# Mutating a nanobody against the tubulin alpha chain

The target was the alpha chain of tubulin, a building block of microtubules, from a protostome; the sequence used may cover only one domain. Its binding site combined helices, strands and loops, with hydrophobic side chains lying beside polar and acidic ones. The binder was a nanobody of 122 residues.

Target sequence: MRECISVHIGQAGVQIGNACWELYCLEHGIQPDGQMPSDKTLGGGDDSFNTFFSETGAGKHVPRAVFVDLEPTVVDEVRTGTYRRLFHPEQLITGKEDAANNYARGHYTIGKELVDVVLDRVRKLADQCTGLQGFLIFHSFGGGTGSGFTSLLMERLSVDYGKKSKLEFSIYPAPQVTATVTSNT

Starting nanobody: QVQLVESGGGSAQPGGSLRLSCAVSGSSSGAFSMGWFRQAPGKQRELVARIFIFGGFPNYADSVKGRFTISRDNGWNTVYLQSNSLKPEDSAVYYCNVIIISLRRISLEAYWGQGTQVTVSS

In silico complex, binder last:
């Protein structure tokens, strides 16, 4: 009754996600392929790992998470990294182009094409929960994928999951000193 | 800078109780978890209990389930361990642990207290 779905959005959200899921795996003895040798109980237990992981019939522990970015570079690192077998491929969602750090493009144009895919995957994760507590949202502060897409997703989650808690971690990458201030004209 | 100060350790009789506290200062938003670990002589440091800022079940070591309770204040400045029905096997140095989401480095960073001794005599 305490499951939590994590959504990792954009470069910083995905980078934090990599660290979080490594920690969860180490804490609970879950291997990079999702196997947990100490787990004698399939699903439904009261152990804290069920907050973050679902179990397949073959004993694989799958993160209750979605990784999403408007362009593929950072998410491709998850697809090829140490934990590539931990996630179902459908949990790793990418678009084809960046919103160019523009809120309106992330919110109204490019983001619309991707948000429905993300919401469908979130619904599949939520359907596996017996008592979904709510959502953790990790995203970059600023522009396209970080703020614009996140605003759109948060609106849609509020419509679909109304009373569920949403806890947002807004990650501030170091501000770019704009060489554009000195070179754009 | 993040600083952790444990208190509440000491001696107890078997079946007794102690309440450990850890005051956290210098932290900003971005906390990920707070918890307690312990280390007895000749043993590796082991998790006792952990609570995540976003809720869910606390994670307890099997050896303390039903006897120990982790909690925190509303401001996430203090984490507590209520340790009941103490046994000689619970004797160890208890360490407070906090994991912070570092917004500048875009990483998880662990901080540890200096430890507080708990001794349960027979």
């Amino acid at each position: 009754m305490r499951e939590c779905i994590s959504v990792h959005i954009g470069q910083a959200g995905v980078q934090i996600g990599n660290a979080c899921w490594e920690l969860y795996c180490l804490e609970h003895g879950i291997q990079p392929d999702g196997q947990m040798p100490s787990d004698k109980t399939l699903g439904g237990g009261d152990d804290s790992f069920n907050t973050f992981f679902s179990e397949t019939g073959a004993g694989k522990h799958v993160p209750r998470a979605v990784f999403v970015d408007l362009e593929p570079t950072v998410v491709d690192e998850v697809r090829t990294g140490t934990y590539r077998r931990l996630f179902h491929p459908e949990q790793l969602i990418t678009g084809k182009e960046d919103a160019a750090n523009n809120y309106a493009r992330g919110h109204y144009t490019i983001g619309k094409e991707l948000v429905d895919v993300v919401l469908d995957r979130v619904r599949k994760l939520a359907d596996q929960c017996t008592g979904l507590q709510g959502f953790l949202i990790f995203h970059s502060f600023g522009g396209g994928t970080g703020s614009g897409f996140t605003s759109l997703l948060m609106e849609r989650l509020s419509v679909d999951y109304g009373k569920k808690s949403k806890l947002e971690f807004s990650i501030y990458p170091a501000p770019q000193v704009t060489a554009t201030v000195t070179s754009n004209t | 800078q993040v600083q952790l100060v444990e208190s509440g350790g000491g001696s107890a009789q078997p079946g007794g109780s102690l309440r450990l506290s850890c005051a956290v200062s210098g932290s900003s938003s971005g906390a990920f978890s707070m918890g307690w670990f312990r280390q007895a002589p000749g043993k590796q440091r082991e998790l006792v209990a952990r609570i995540f800022i976003f809720g869910g079940f606390p994670n307890y070591a099997d050896s303390v389930k039903g006897r120990f309770t982790i909690s925190r204040d509303n401001g996430w400045n203090t984490v507590y361990l209520q340790s009941n029905s103490l046994k000689p096997e619970d004797s160890a140095v208890y360490y407070c642990n906090v994991i912070i989401i570092s917004l500048r480095r875009i990483s998880l960073e662990a901080y540890w207290g200096q430890g507080t001794q708990v001794t349960v005599s027979s």

All structures and binding effects described here were predicted by computation, and none was measured. Residues are numbered sequentially along each chain, not by an antibody scheme, and belong to the nanobody unless assigned to the target.

In the starting model, F32 of CDR1 lay against target C20, L23 and Y24. CDR2 reached the target's strands and formed a salt bridge from R50 to target E27, while CDR3 covered target helix residues between A12 and L23. Each candidate was made from, and compared with, the best design so far.

## F52→Y/F54→T

The CDR2 mutations F52→Y/F54→T were predicted to destabilize the complex and were dropped. Y52 kept the contacts with target Y24 and F52 and added a hydrogen bond to target E27, while N59 lost its own. F54 had reached target C4, L136 and L167, but threonine met only target F52 and L136. The small polar side chain probably filled this hydrophobic surface poorly.

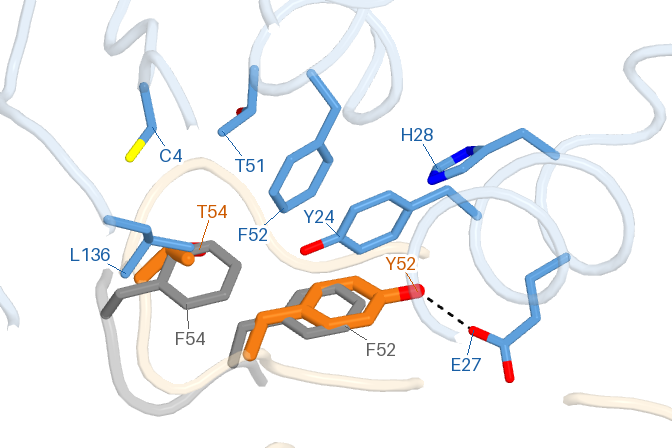
F52→Y/F54→T near target Y24, E27, F52 and L136, with old side chains in gray, new ones in orange and target residues in blue. Each close-up shows one of several predicted models, with close polar atoms joined by dashes; only those that persist from model to model count as bonds in the text.

## S29→D/I106→Y

With S29→D/I106→Y, predicted binding was stronger, and both mutations were carried forward. In CDR3, I106 had rested on target A12, I16 and I171. Tyrosine lay along target Q11, A12 and Q15 and made a main-chain hydrogen bond with target I16. D29 in CDR1 only grazed target V177, making the tyrosine, a ring suited to a partly polar surface, the likelier cause.

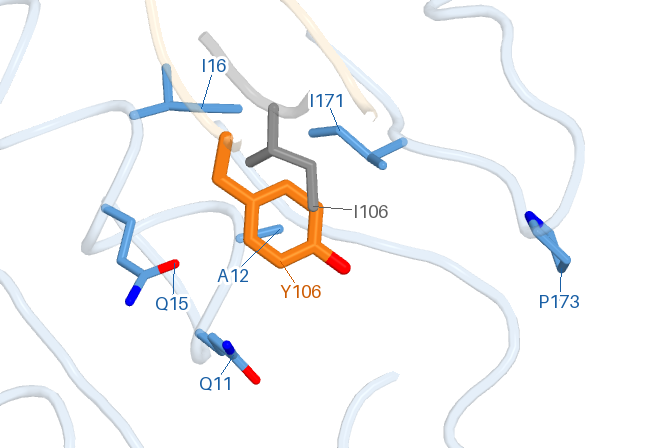
I106→Y beside target Q11, A12, Q15 and I16.

## F57→A/Y106→W/L108→N

The candidate F57→A/Y106→W/L108→N scored far below the best design so far and was discarded. No reliable binding geometry emerged. Alanine removed a ring that had met target R2 and S48, asparagine replaced a leucine on the hydrophobic target A19, C20 and L23, and tryptophan enlarged position 106. Any of these could have been responsible.

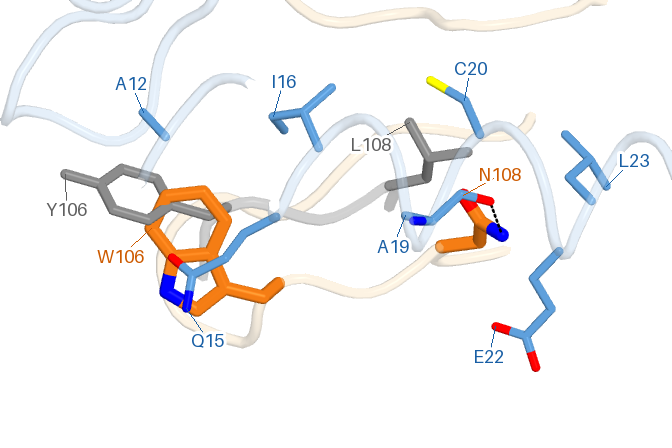
Y106→W and L108→N near target Q15, I16, A19 and L23.

## G56→S/Y106→W

G56→S/Y106→W came out far behind in the prediction and was not kept. Again the nanobody could not be placed with confidence. The recurrence suggested that tryptophan fitted poorly against the target helix, although G56, which had only brushed target T51 and Q133, may have given CDR2 needed flexibility.

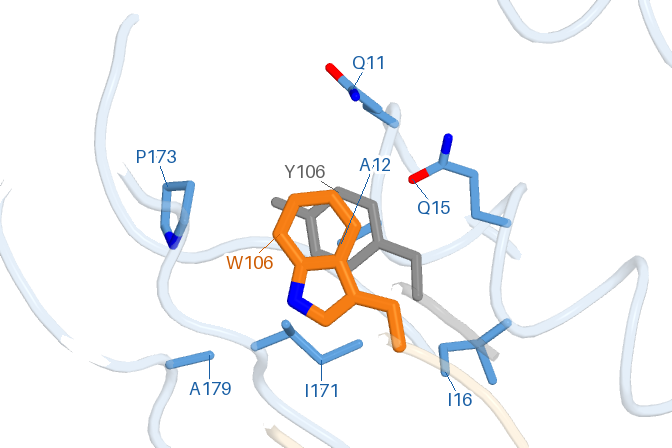
Y106→W beside target Q11, A12, Q15 and I16.

## F32→L/I53→R/L103→V

F32→L/I53→R/L103→V scored about level with the best design so far, which was retained. F32 had spanned target C20, L23, Y24, F138 and F169, whereas leucine reached only the last. R53 added target L167 to the F169 contact of isoleucine, and V103 matched leucine's contacts. Gains and losses may have cancelled.

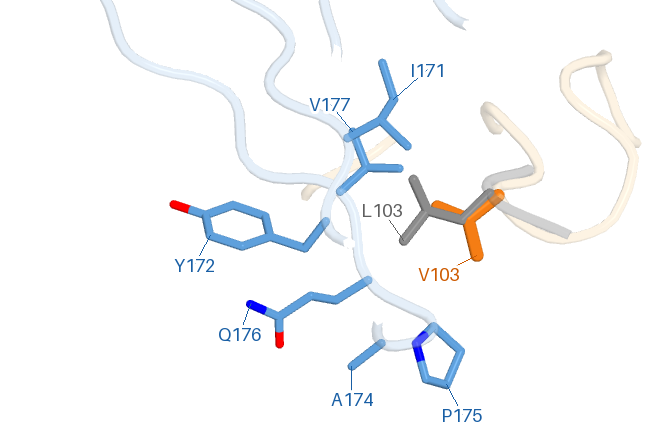
L103→V near target I171, P175, Q176 and V177.

## G55→L/L103→V

The pair G55→L/L103→V was predicted to stabilize the complex and was adopted. G55 in CDR2 had merely skimmed target Q133, while leucine settled against target T51 and F52. V103 again preserved the contacts with target I171, P175, Q176 and V177. The added hydrophobic surface at 55 was the more plausible source of the gain, though it was not tested alone.

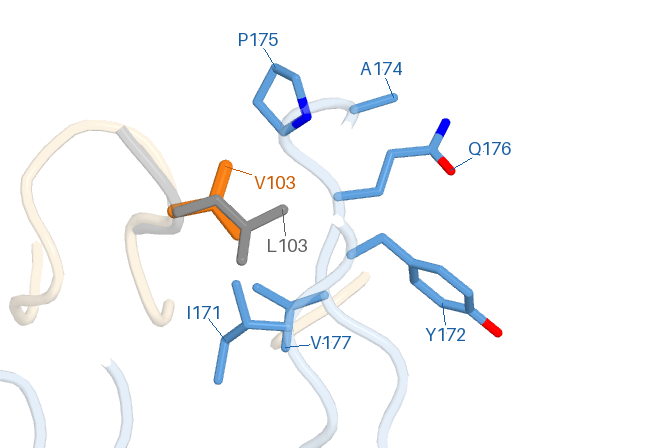
L103→V alongside target I171 and P175 to V177.

## I53→T/N59→L

Predicted binding was much weaker with I53→T/N59→L, and neither mutation was kept. Threonine lost isoleucine's contact with target F169. N59 had hydrogen-bonded to target E27 and S48, which a leucine side chain cannot do, and L59 hardly reached the target. Each change appeared to mismatch its surroundings.

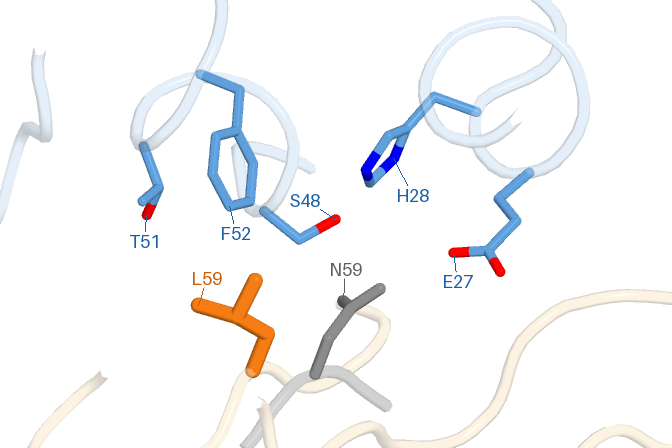
N59→L near target E27, H28, S48 and T51.

## G30→Y/I53→L

G30→Y/I53→L fell far below the best design so far in the prediction and was set aside. Unlike glycine, Y30 rested on target V177 and hydrogen-bonded to the backbone of target P175. However, L53 lost target F169, and L55 left target T51. The new CDR1 contacts may have come at the expense of CDR2's fit.

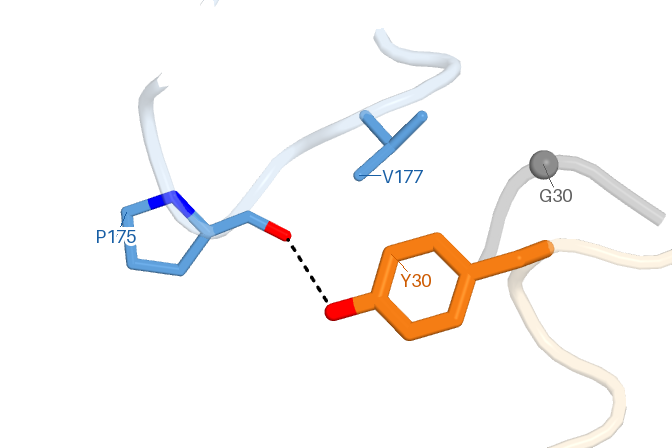
G30→Y beside target P175 and V177.

## F52→Y/P58→K/A110→K

The candidate F52→Y/P58→K/A110→K came out ahead in the prediction and became the best design so far. Y52 held the same aromatic partners, target Y24 and F52, and the lysines only brushed target S48 and L23. F57 gained target C4, T51 and Q133 as L55 left target T51 and F52, so replacing proline may have let CDR2 resettle. The result also pointed to F54→T as the liability in the first candidate.

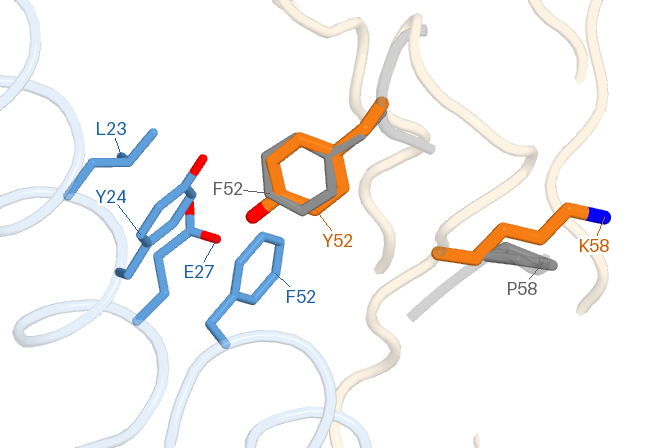
F52→Y and P58→K with target L23, Y24, E27 and F52.

## I101→Y/V103→S/S107→W

In CDR3, I101→Y/V103→S/S107→W was predicted to destabilize the complex greatly and was rejected. The model gave no dependable arrangement. I101 had lain on target I16, F169 and V177, and V103 on target I171 and nearby residues. Added polarity there, or tryptophan's bulk where S107 had skirted target I16 and A19, might explain the loss.

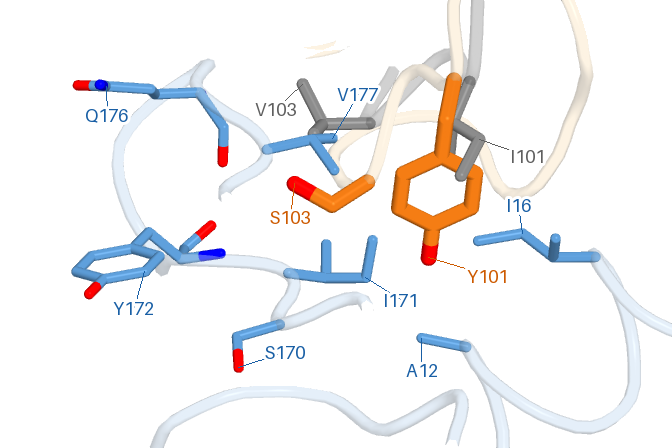
I101→Y and V103→S, overlaid on the earlier design's pose, near target I16, I171 and V177.

## Y52→P/I53→F/S107→T

Y52→P/I53→F/S107→T scored far below the best design so far and went no further. Proline gave up target Y24 and F52, and F53 failed to hold target F169, while T107 remained as peripheral as serine. F57 and N59 also lost contacts, suggesting that proline had distorted CDR2 as well as removing a ring.

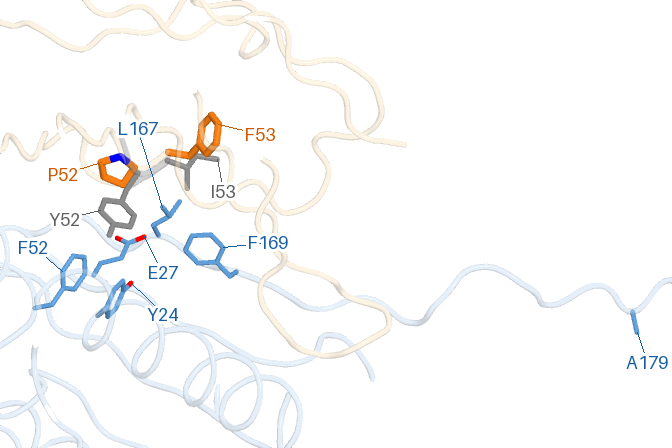
Y52→P and I53→F near target Y24, F52, L167 and F169.

## Y52→R/G56→R/K58→F

For Y52→R/G56→R/K58→F, predicted binding was weaker, so the design stayed unchanged. R52 traded aromatic packing for a salt bridge with target E27. Neither R56 nor F58 engaged the target, and F57 lost target R2, C4 and Q133. The charge pair apparently did not repay the lost packing.

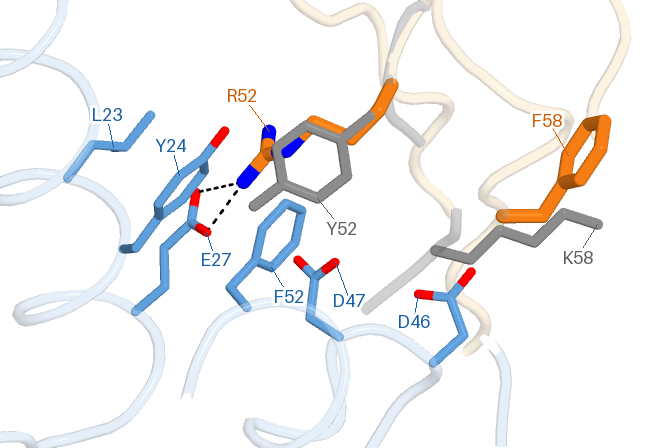
Y52→R and K58→F near target Y24, E27, D47 and F52.

## N59→Q/S107→M

N59→Q/S107→M came out far behind in the prediction and was abandoned. No trustworthy placement was found. Glutamine's extra length may have spoiled the hydrogen bond from N59 to target S48, or methionine may have crowded target I16 and A19.

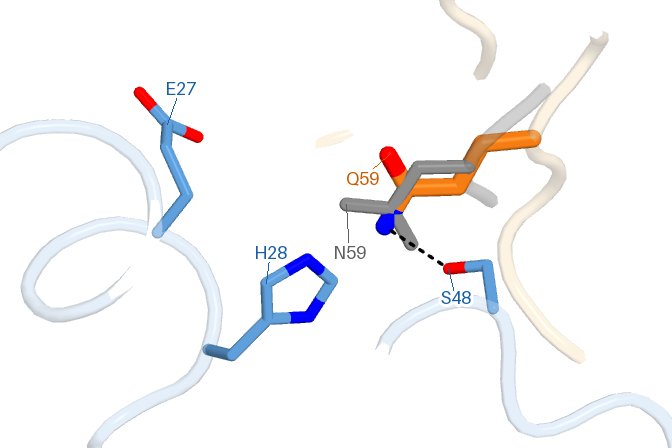
N59→Q beside target E27, H28 and S48.

## S33→G/I100→K

S33→G/I100→K scored above the best design so far and replaced it. Neither position, in CDR1 and CDR3 respectively, steadily touched the target before or after. F54 gained target C4, G134 and F135 while leaving target F52, and I53 lost its packing on target F169. The effect was presumably indirect, perhaps through loop shape.

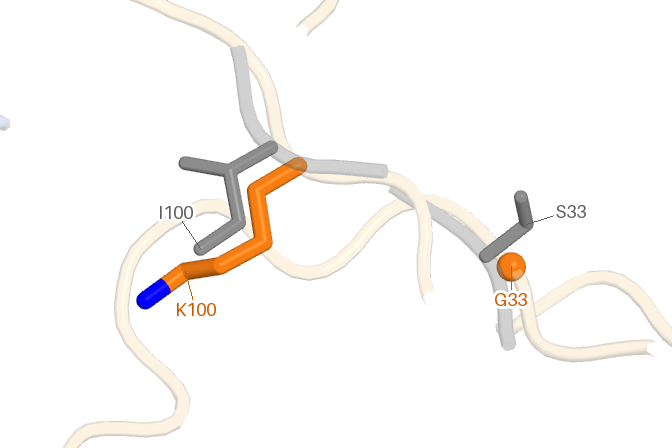
S33→G and I100→K, with no target residue close enough to be drawn.

## Y52→I/Y106→F

With Y52→I/Y106→F, predicted binding was far weaker, and both were dropped. The nanobody shifted on the target. I52 kept target F52 but lost target Y24, F106 lost target Q11 and the main-chain hydrogen bond to target I16, and F32 left target C20 and L23. The rearrangement could not be assigned to either mutation alone.

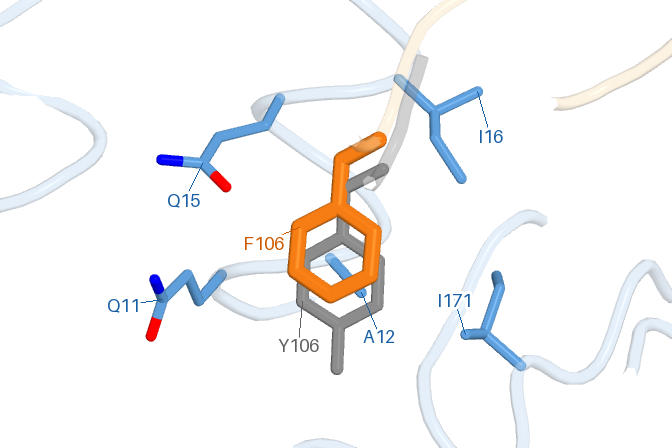
Y106→F beside target Q11, A12, Q15 and I16.

## D29→T/F32→I/I53→F

D29→T/F32→I/I53→F left predicted binding essentially unchanged and was not adopted. Like leucine earlier, I32 kept only target F169. T29 gained target V177, and F53 rested on target L167, which isoleucine had only grazed. These gains may have compensated, or F32 may have mattered less than its broad contacts implied.

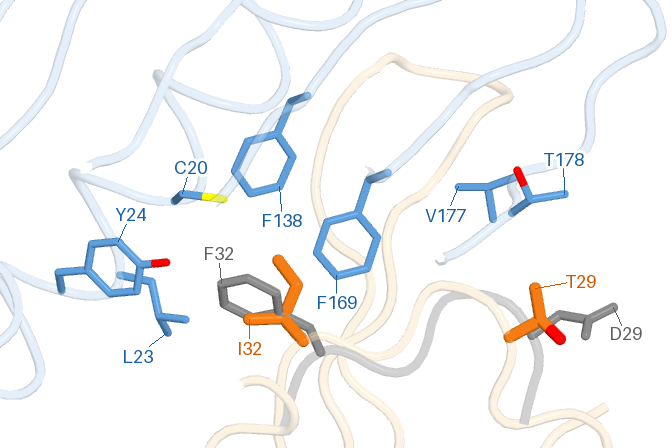
F32→I and D29→T near target C20, Y24, F169 and V177.

## D29→S/N59→Y/I99→K

The mutations D29→S/N59→Y/I99→K were predicted to destabilize the complex markedly and were discarded. The contacts did not explain this well. S29 gained a hydrogen bond to the backbone of target V177, Y59 kept target E27, H28 and S48 but lost the hydrogen bond to S48, and K99 still met target L23. Placing a charge against that leucine may have been costly.

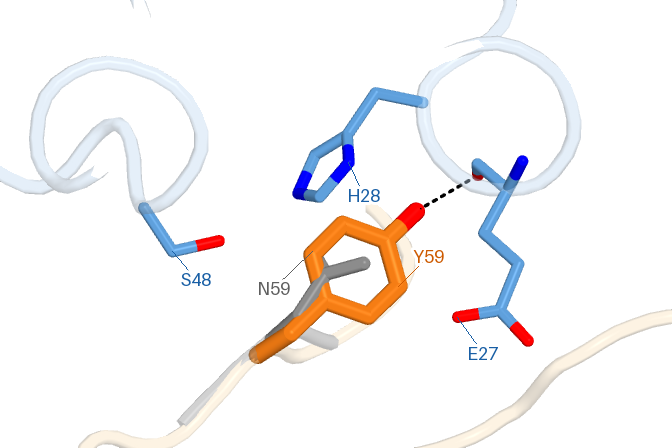
N59→Y beside target E27, H28 and S48.

## I101→F/Y106→F

I101→F/Y106→F came out behind in the prediction and was not retained. This time F106 reproduced all of tyrosine's contacts. F101 added target V177 to target I16, F138 and F169, but F32 lost the latter two. The larger ring may have displaced its neighbour from a shared surface.

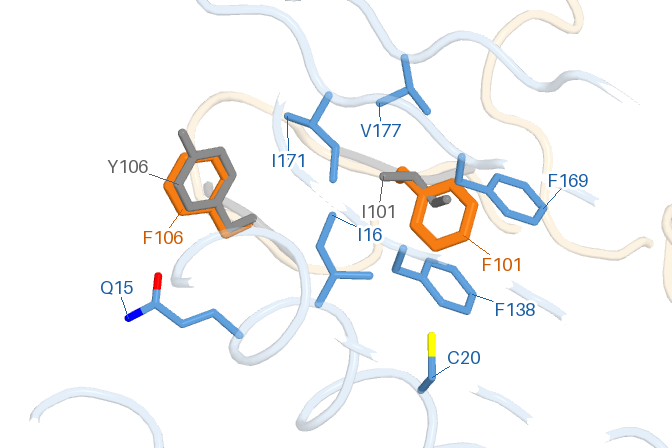
I101→F and Y106→F near target Q15, I16, F138 and F169.

## The resulting design

The best design overall carried S29→D/S33→G/F52→Y/G55→L/P58→K/I100→K/L103→V/I106→Y/A110→K. Its predicted binding was far stronger than that of the starting nanobody, and its interface was modelled with confidence.

Final nanobody: QVQLVESGGGSAQPGGSLRLSCAVSGSSDGAFGMGWFRQAPGKQRELVARIYIFLGFKNYADSVKGRFTISRDNGWNTVYLQSNSLKPEDSAVYYCNVIKISVRRYSLEKYWGQGTQVTVSS

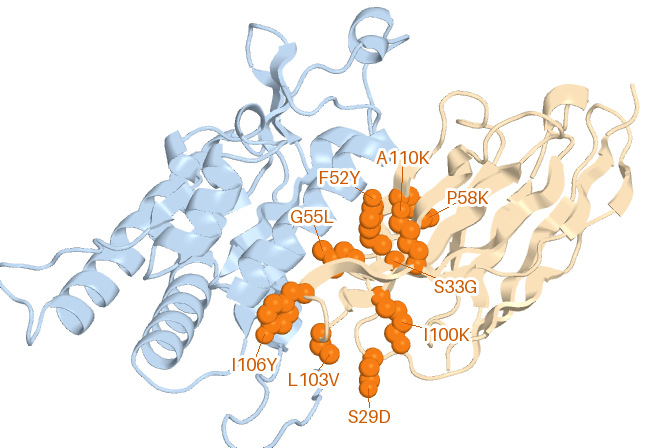
The final complex, with the target in pale blue, the nanobody in pale orange and side chains that differ from the start as orange spheres.

## What the predictions favored at this site

The predictions favored a largely hydrophobic interface with polar contacts at its edge. In CDR2, this meant an aromatic residue at 52 against target Y24 and F52, phenylalanine at 54 on the strands bearing target C4, L136 and L167, leucine at 55, and F57 against target R2, C4 and T51. In CDR3, it meant tyrosine at 106 along target Q11 to I16, with aliphatic side chains at 99, 101, 103 and 108 covering target I16, A19, L23, F169 and I171. F32 bridged helix and strands, although smaller hydrophobic residues were tolerated alongside other changes.

The polar contacts came from N59, hydrogen-bonded to target E27 and S48, and from salt bridges joining R50 to target E27 and framework K65 to target D47. Lysine was accommodated at the peripheral positions 58, 100 and 110.

Candidates fell behind whenever they removed the ring at 52 or 54, replaced N59 or Y106, or enlarged I101 or S107. Because mutations always came in groups, these were cautions from the predictions rather than isolated effects.